Side-chain replacements in a minibinder against a winged helix-turn-helix protein

The target is a bacterial winged helix-turn-helix domain-containing protein.

Target sequence: MAVPTYDLFIEPVLRYLAAHPEGVSAKDAHEAAADVLCVSDEDRQELLPSGAQLIYKNRAGWAHDRLKRAGLSSSPRRGTWKILRRDLIL

Starting sequence of the 94-residue minibinder: GDEEKIKKIIELLEIIVKVLAANKELSDDKKQEAHDVLQLTKSKLIKEPDVEKNKKAIEGALEAFQELKEHTFLSAEDKKIIEENMAAIRKIIQ

A model of the two together, with the target as the first chain:
């Protein structure tokens, strides 16, 4: 299992959203977090057992869900992730 | 044959997704994931109406719904519905 658990995606996702406070595409956030975590191109092709989604995207998505439940980010529209506060003082 | 078992598996999966789709805490992207899992699994079952040949695909779908259930704030009633439907599917494919 080469893709990190969603817990490890939390900080890279948060940092990326904070660096782009206008909002980002979910796709760009997935890639940015995977880059920080050194997820190889080969590992980025691995599907969940359901076959319905790539593992790294699923894990980045749960990390963002955790950030939203913590009140740190939002999904203002489908496929767009945005930090709720510009400053990084949490 | 397996035709009746497959029809029942699809019905049980649809109930699970309906509960998840109605949940107010689940994000739109996770609701879409649930729908995608359902549609992919239905497509495989329709194309190859054989429980044994699709056992891995069905188990993969159950894994996805288990993850959604565990990470989503669900009422006790909704959690029970999902768990009962998943258990019924497992019994059919065992």
């Amino acid at each position: 299992m080469a893709v990190p658990t969603y817990d490890l995606f939390i900080e890279p996702v948060l940092r990326y959203l904070a660096a782009h406070p206008e909002g980002v595409s979910a796709k760009d956030a997935h890639e940015a977090a995977a880059d920080v975590l050194c997820v190889s191109d080969e590992d980025r092709q691995e599907l969940l057992p359901s076959g319905a989604q790539l593992i790294y995207k699923n894990r980045a998505g749960w990390a963002h869900d955790r950030l939203k439940r913590a009140g740190l980010s939002s999904s203002p529209r489908r496929g767009t992730w945005k930090i709720l506060r510009r400053d990084l003082i949490l | 044959g397996d035709e009746e078992k497959i029809k029942k598996i699809i019905e049980l999966l649809e109930i699970i997704v309906k509960v998840l789709a109605a949940n107010k805490e689940l994000s739109d992207d996770k609701k879409q994931e649930a729908h995608d899992v359902l549609q992919l699994t239905k497509s495989k079952l329709i194309k190859e109406p054989d429980v044994e040949k699709n056992k891995k695909a069905i188990e993969g779908a159950l894994e996805a719904f288990q993850e959604l259930k565990e990470h989503t704030f669900l009422s006790a009633e909704d959690k029970k519905i999902i768990e009962e439907n998943m258990a019924a599917i497992r019994k059919i494919i065992q």

All structures and outcomes described here are computed predictions, and none has been measured.

The first mutant carries L40M in the binder's second helix, where the leucine rests against G51 and A52 in a target loop. Predicted binding is greatly reduced, and the starting sequence remains the working design. The mutant cannot be placed reliably on the target. A branched leucine may cover these small residues better than a longer, more flexible methionine.

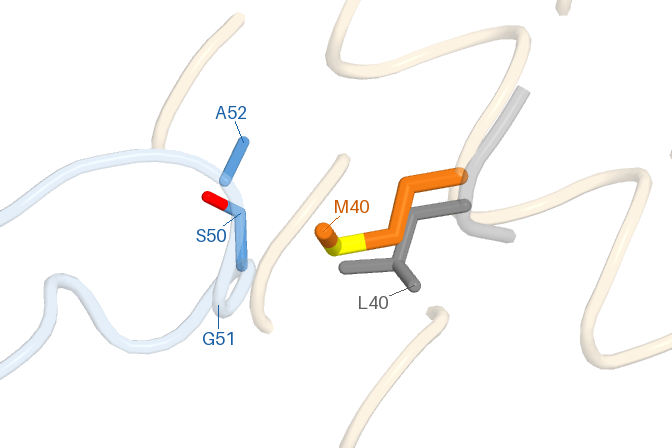
Close-up of L40M, with the old side chain in gray, the new one in orange and target residues S50, G51 and A52 in blue. Dashes in these pictures mark polar contacts in a single prediction; the text goes by what most predictions agree on, which may be fewer bonds.

Q32D, in the same helix, replaces a glutamine that hydrogen-bonds to the target's R78. Predicted binding is greatly improved, and this mutant becomes the working design. The aspartate forms a salt bridge with R78, and contacts appear elsewhere: binder D28 lies against R78, binder K30 hydrogen-bonds to the backbone of target N58, and binder E33 meets target Q53. Pairing the arginine with a negative charge probably helps seat this whole stretch of helix.

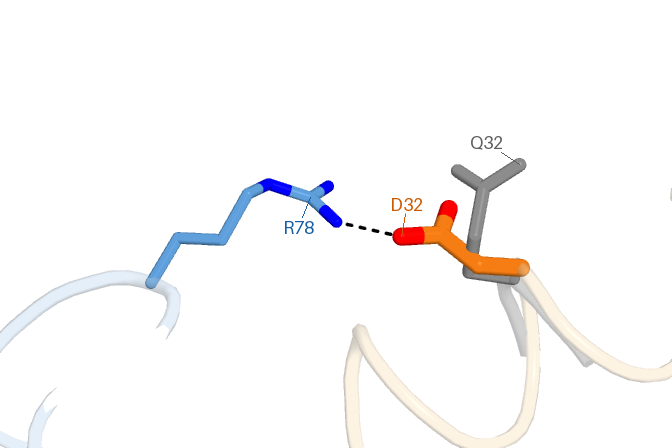
Close-up of Q32D with target residue R78.

The neighbouring binder residue, E33, lies against target Q53 and hydrogen-bonds to target N58. With E33N, predicted binding is sharply reduced, so the glutamate stays. No dependable arrangement of the complex emerges. Asparagine can form hydrogen bonds, but it is shorter and neutral, and may be unable to reach N58.

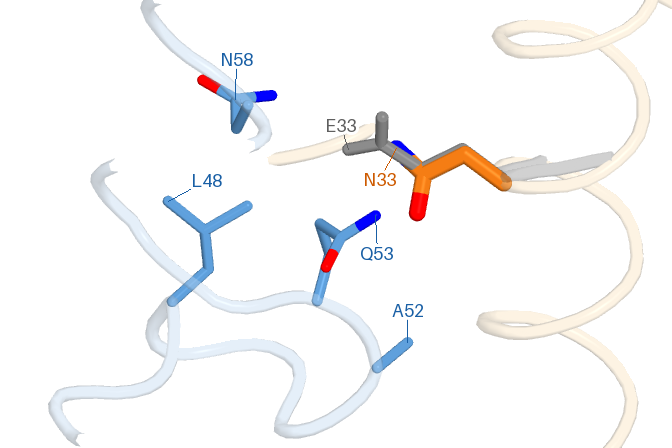
E33N laid onto the working design's pose, with target residues L48, A52, Q53 and N58.

E33R exchanges the same glutamate, with its contacts to target Q53 and N58, for a long, positively charged side chain. The result is a large reduction in predicted binding, and the replacement is dropped. The model leaves the binder's position uncertain. Length alone seems insufficient here, perhaps because arginine's side chain cannot accept a hydrogen bond as a carboxylate does.

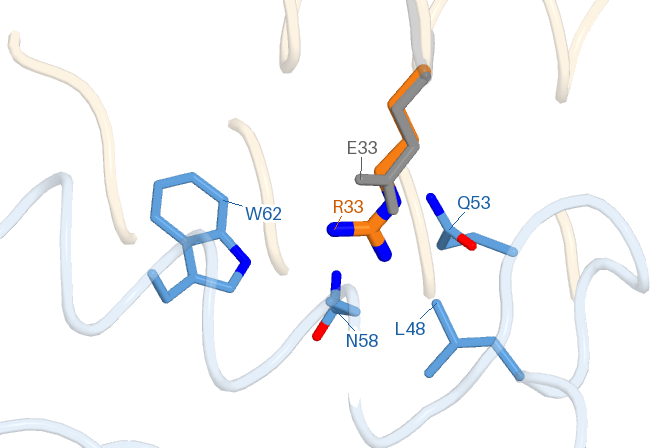
E33R laid onto the working design's pose, with target residues L48, Q53, N58 and W62.

F73P falls in the binder loop after the third helix, where the phenylalanine only grazes target R69. Predicted binding is improved, and the replacement joins Q32D in the working design. The proline sits more fully against R69. Its compact ring may fit beside the arginine more easily, and its restricted backbone may also steady the loop.

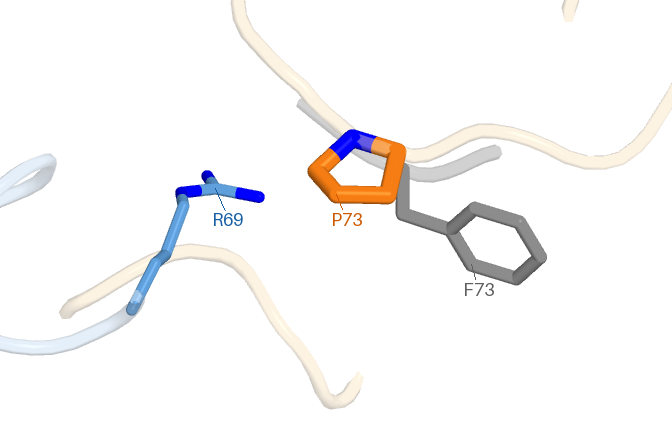
Close-up of F73P with target residue R69.

In the binder's third helix, E67L replaces a glutamate that hydrogen-bonds to target N58 and W62 while also lying against that tryptophan. This mutant shows greatly reduced predicted binding and is set aside. It yields no trustworthy bound structure. Leucine could in principle contact an aromatic ring, but its side chain cannot make the hydrogen bonds, which is the likely cost.

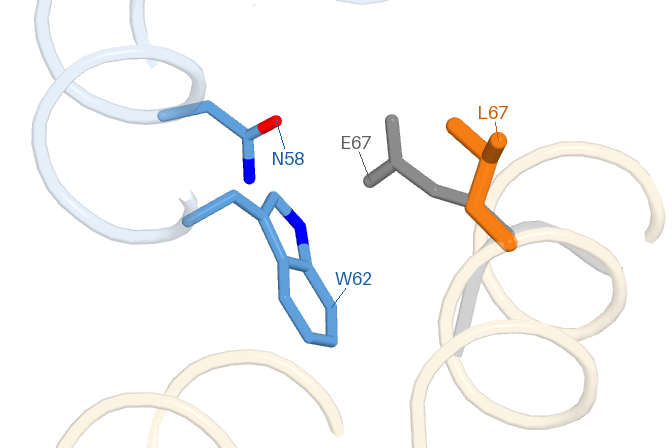
Close-up of E67L with target residues N58 and W62.

V37I enlarges a second-helix residue that sits against S50 and A52 of the target loop. Predicted binding is strongly reduced, and valine is retained. The isoleucine touches the same target residues, so the contacts do not explain the loss. One possibility is that the close fit leaves no room for an extra carbon.

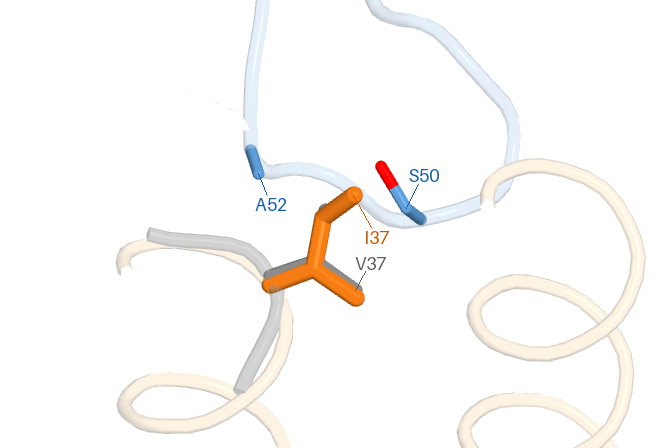
Close-up of V37I with target residues S50 and A52.

E67D shortens the binder glutamate that links target N58 and W62, while keeping its charge. The reduction in predicted binding is large, and E67 is kept. Aspartate still hydrogen-bonds to W62, but it loses the bond to N58 and no longer rests against the tryptophan. Taken with E67L, this suggests that the site needs both a carboxylate and the reach of glutamate.

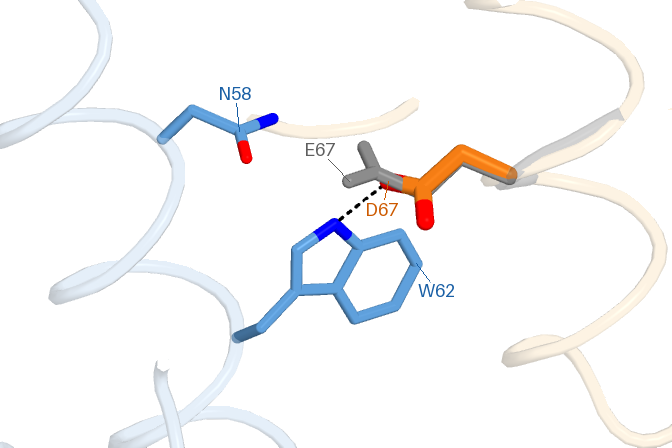
Close-up of E67D with target residues N58 and W62.

Further along the third helix, H71V replaces a histidine that contacts target Y6 and W62 and hydrogen-bonds through its own backbone to target R69. Predicted binding is greatly reduced, so the histidine remains. The prediction does not settle on a reliable complex. Valine probably cannot stand in for a flat ring among the target's aromatic side chains, and it is also a poor helix former.

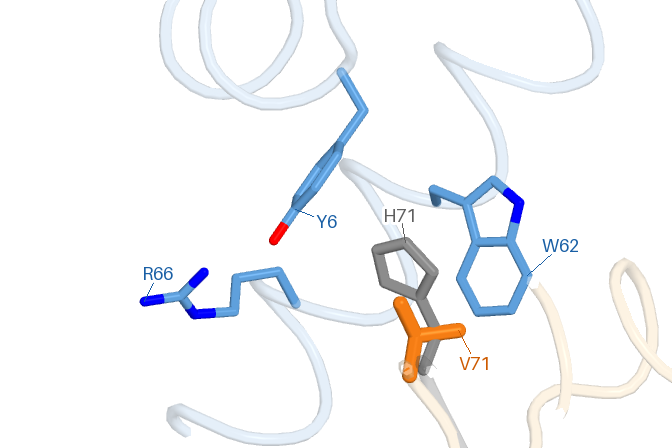
Close-up of H71V with target residues Y6, W62 and R66.

D36K reverses the charge of a second-helix residue that makes only glancing contact with target A52. It improves predicted binding and is carried forward with Q32D/F73P. The lysine lies against A52, although binder E63 loses its contact with target P49. Since alanine has no charge, the gain plausibly comes from the hydrocarbon portion of lysine covering its methyl group.

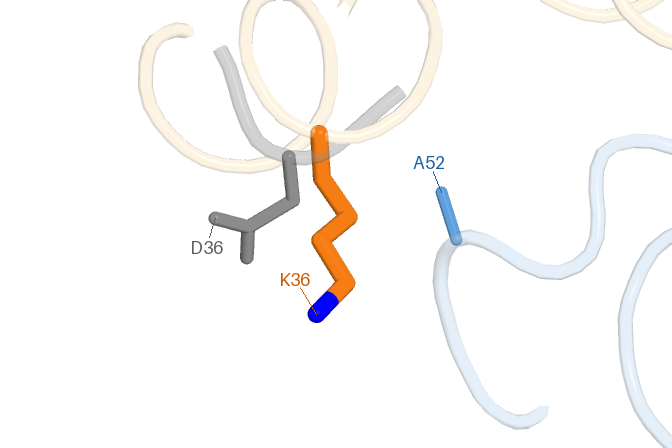
Close-up of D36K with target residue A52.

L40Q puts a polar amide in place of the binder leucine that covers target G51 and A52. Predicted binding is reduced, and the working design keeps L40. The glutamine only skims target S50, G51 and A52. Binder K36 gains a hydrogen bond to the backbone of A52 and binder E63 returns to target P49, but these do not make up the difference. As with methionine, an unbranched chain appears to fit this loop less well than leucine.

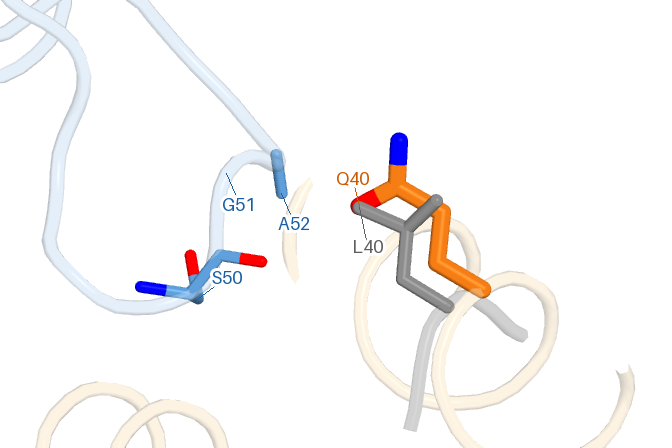
Close-up of L40Q with target residues S50, G51 and A52.

E33L places a hydrophobic side chain where the binder's glutamate meets target Q53 and hydrogen-bonds to target N58. Here predicted binding is greatly reduced, and the mutant is not retained. The leucine contacts target A52 and Q53 but makes no bond to N58. Binder E67 also loses its bond to N58, and binder K30 its contact with target G61. Together with E33N and E33R, this suggests that the glutamate supports a wider polar network around N58.

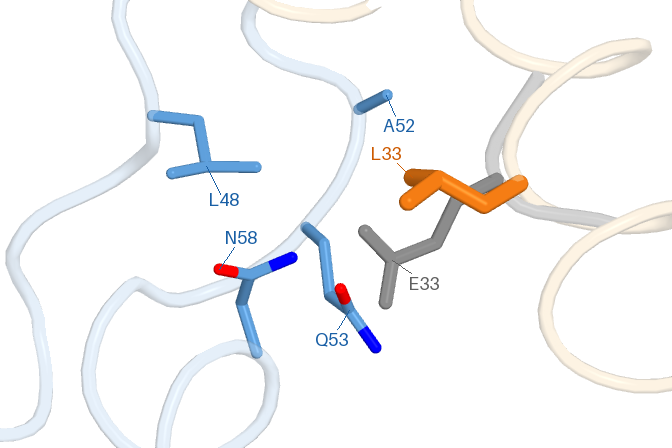
Close-up of E33L with target residues L48, A52, Q53 and N58.

A64P alters a third-helix alanine at the very edge of contact with target S50. A large reduction in predicted binding follows, and the alanine stays. The bound arrangement is too uncertain for its contacts to be read. Proline lacks the backbone amide hydrogen that a helix uses, so it probably distorts the segment carrying binder E67, L68 and H71.

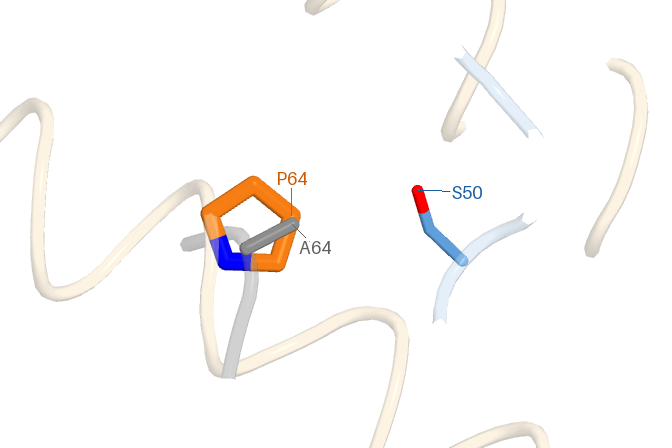
Close-up of A64P with target residue S50.

H71V is now made in the working design that includes D36K, where the histidine still meets target Y6 and W62 and its backbone still bonds to target R69. Predicted binding is again greatly reduced, and H71 is kept. Once more the binder has no well-defined placement, suggesting that the gain at binder position 36 cannot offset the loss of the ring.

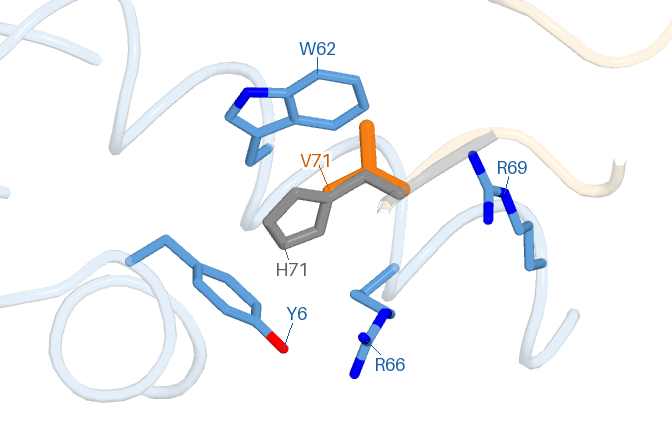
H71V laid onto the working design's pose, with target residues Y6, W62, R66 and R69.

S27G removes a side chain from the binder loop before the second helix, where the serine lightly brushes target D65 and K68. With this replacement predicted binding is improved, and it enters the working design. Glycine retains only a faint contact with K68, so the contacts offer no clear explanation. Its backbone freedom may ease the turn into the helix.

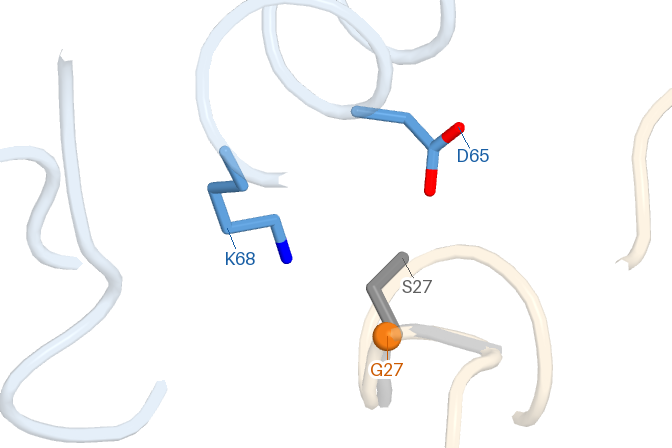
Close-up of S27G with target residues D65 and K68.

D32N turns the binder aspartate that forms a salt bridge with target R78 into a neutral amide of similar size. Predicted binding is reduced, so D32 stays. The asparagine scarcely reaches R78, and binder D28 also loses its contact with that arginine. Because both glutamine and asparagine fare worse than aspartate, negative charge is probably what matters here, more than a short side chain.

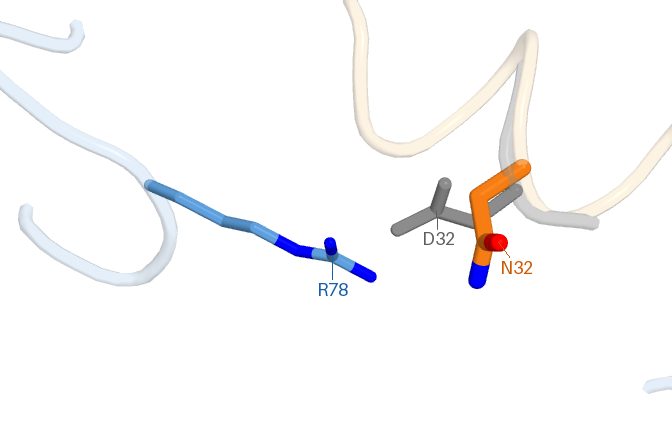
Close-up of D32N with target residue R78.

A64L adds bulk to the third-helix alanine that just brushes target S50. The mutant has reduced predicted binding and is not carried forward. Leucine makes only marginal contacts with target L48, S50 and A52, while binder L26 loses its contact with target W62 and binder L40 its contact with A52. Unlike proline, leucine suits a helix, so the likelier problem is that its size nudges the partners out of position.

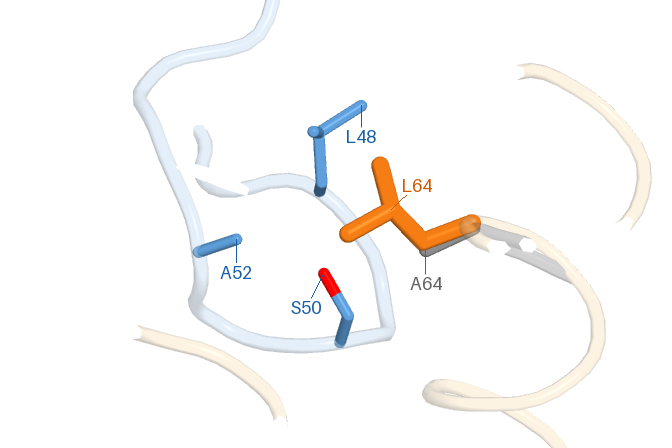
Close-up of A64L with target residues L48, S50 and A52.

The best design of the series is S27G/Q32D/D36K/F73P. Its predicted binding is greatly improved over that of the starting sequence, and its interface is modelled with confidence.

Final sequence: GDEEKIKKIIELLEIIVKVLAANKELGDDKKDEAHKVLQLTKSKLIKEPDVEKNKKAIEGALEAFQELKEHTPLSAEDKKIIEENMAAIRKIIQ

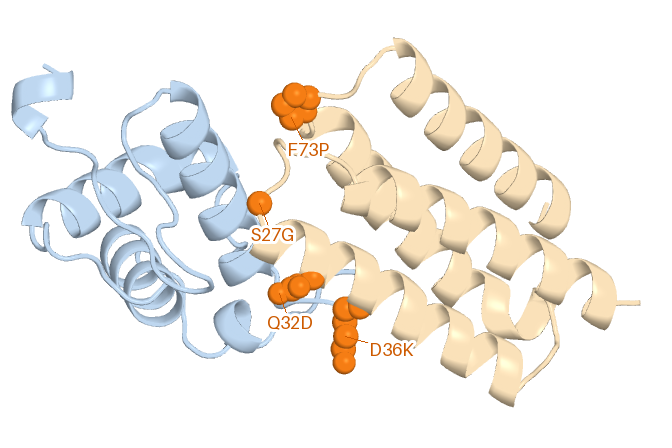
The whole final complex, with the target in pale blue, the binder in pale orange and the side chains that differ from the start as orange spheres.

The predictions favor a binder whose second and third helices present acidic side chains of particular lengths. Glutamates at binder positions 33 and 67 converge on target N58, with E67 also engaging target W62, and an aspartate at position 32 pairs with target R78. Histidine is preferred to valine at binder position 71, against target Y6 and W62. Binder L26, K30 and L68 also surround W62 in the model, although no replacement tests them.

Against the target loop from S50 to A52, the predictions favor closely fitted hydrocarbon surfaces, supplied by binder K36, V37 and L40, with a small alanine nearby at position 64. In the binder's loops they prefer glycine at 27 and, beside target R69, proline at 73. They weigh against shortening the glutamates or removing their carboxylates, neutralizing D32, and placing proline or a bulky residue at 64. Even conservative replacements at binder positions 37 and 40 are predicted to be costly, which suggests that this target loop selects for shape as well as hydrophobicity.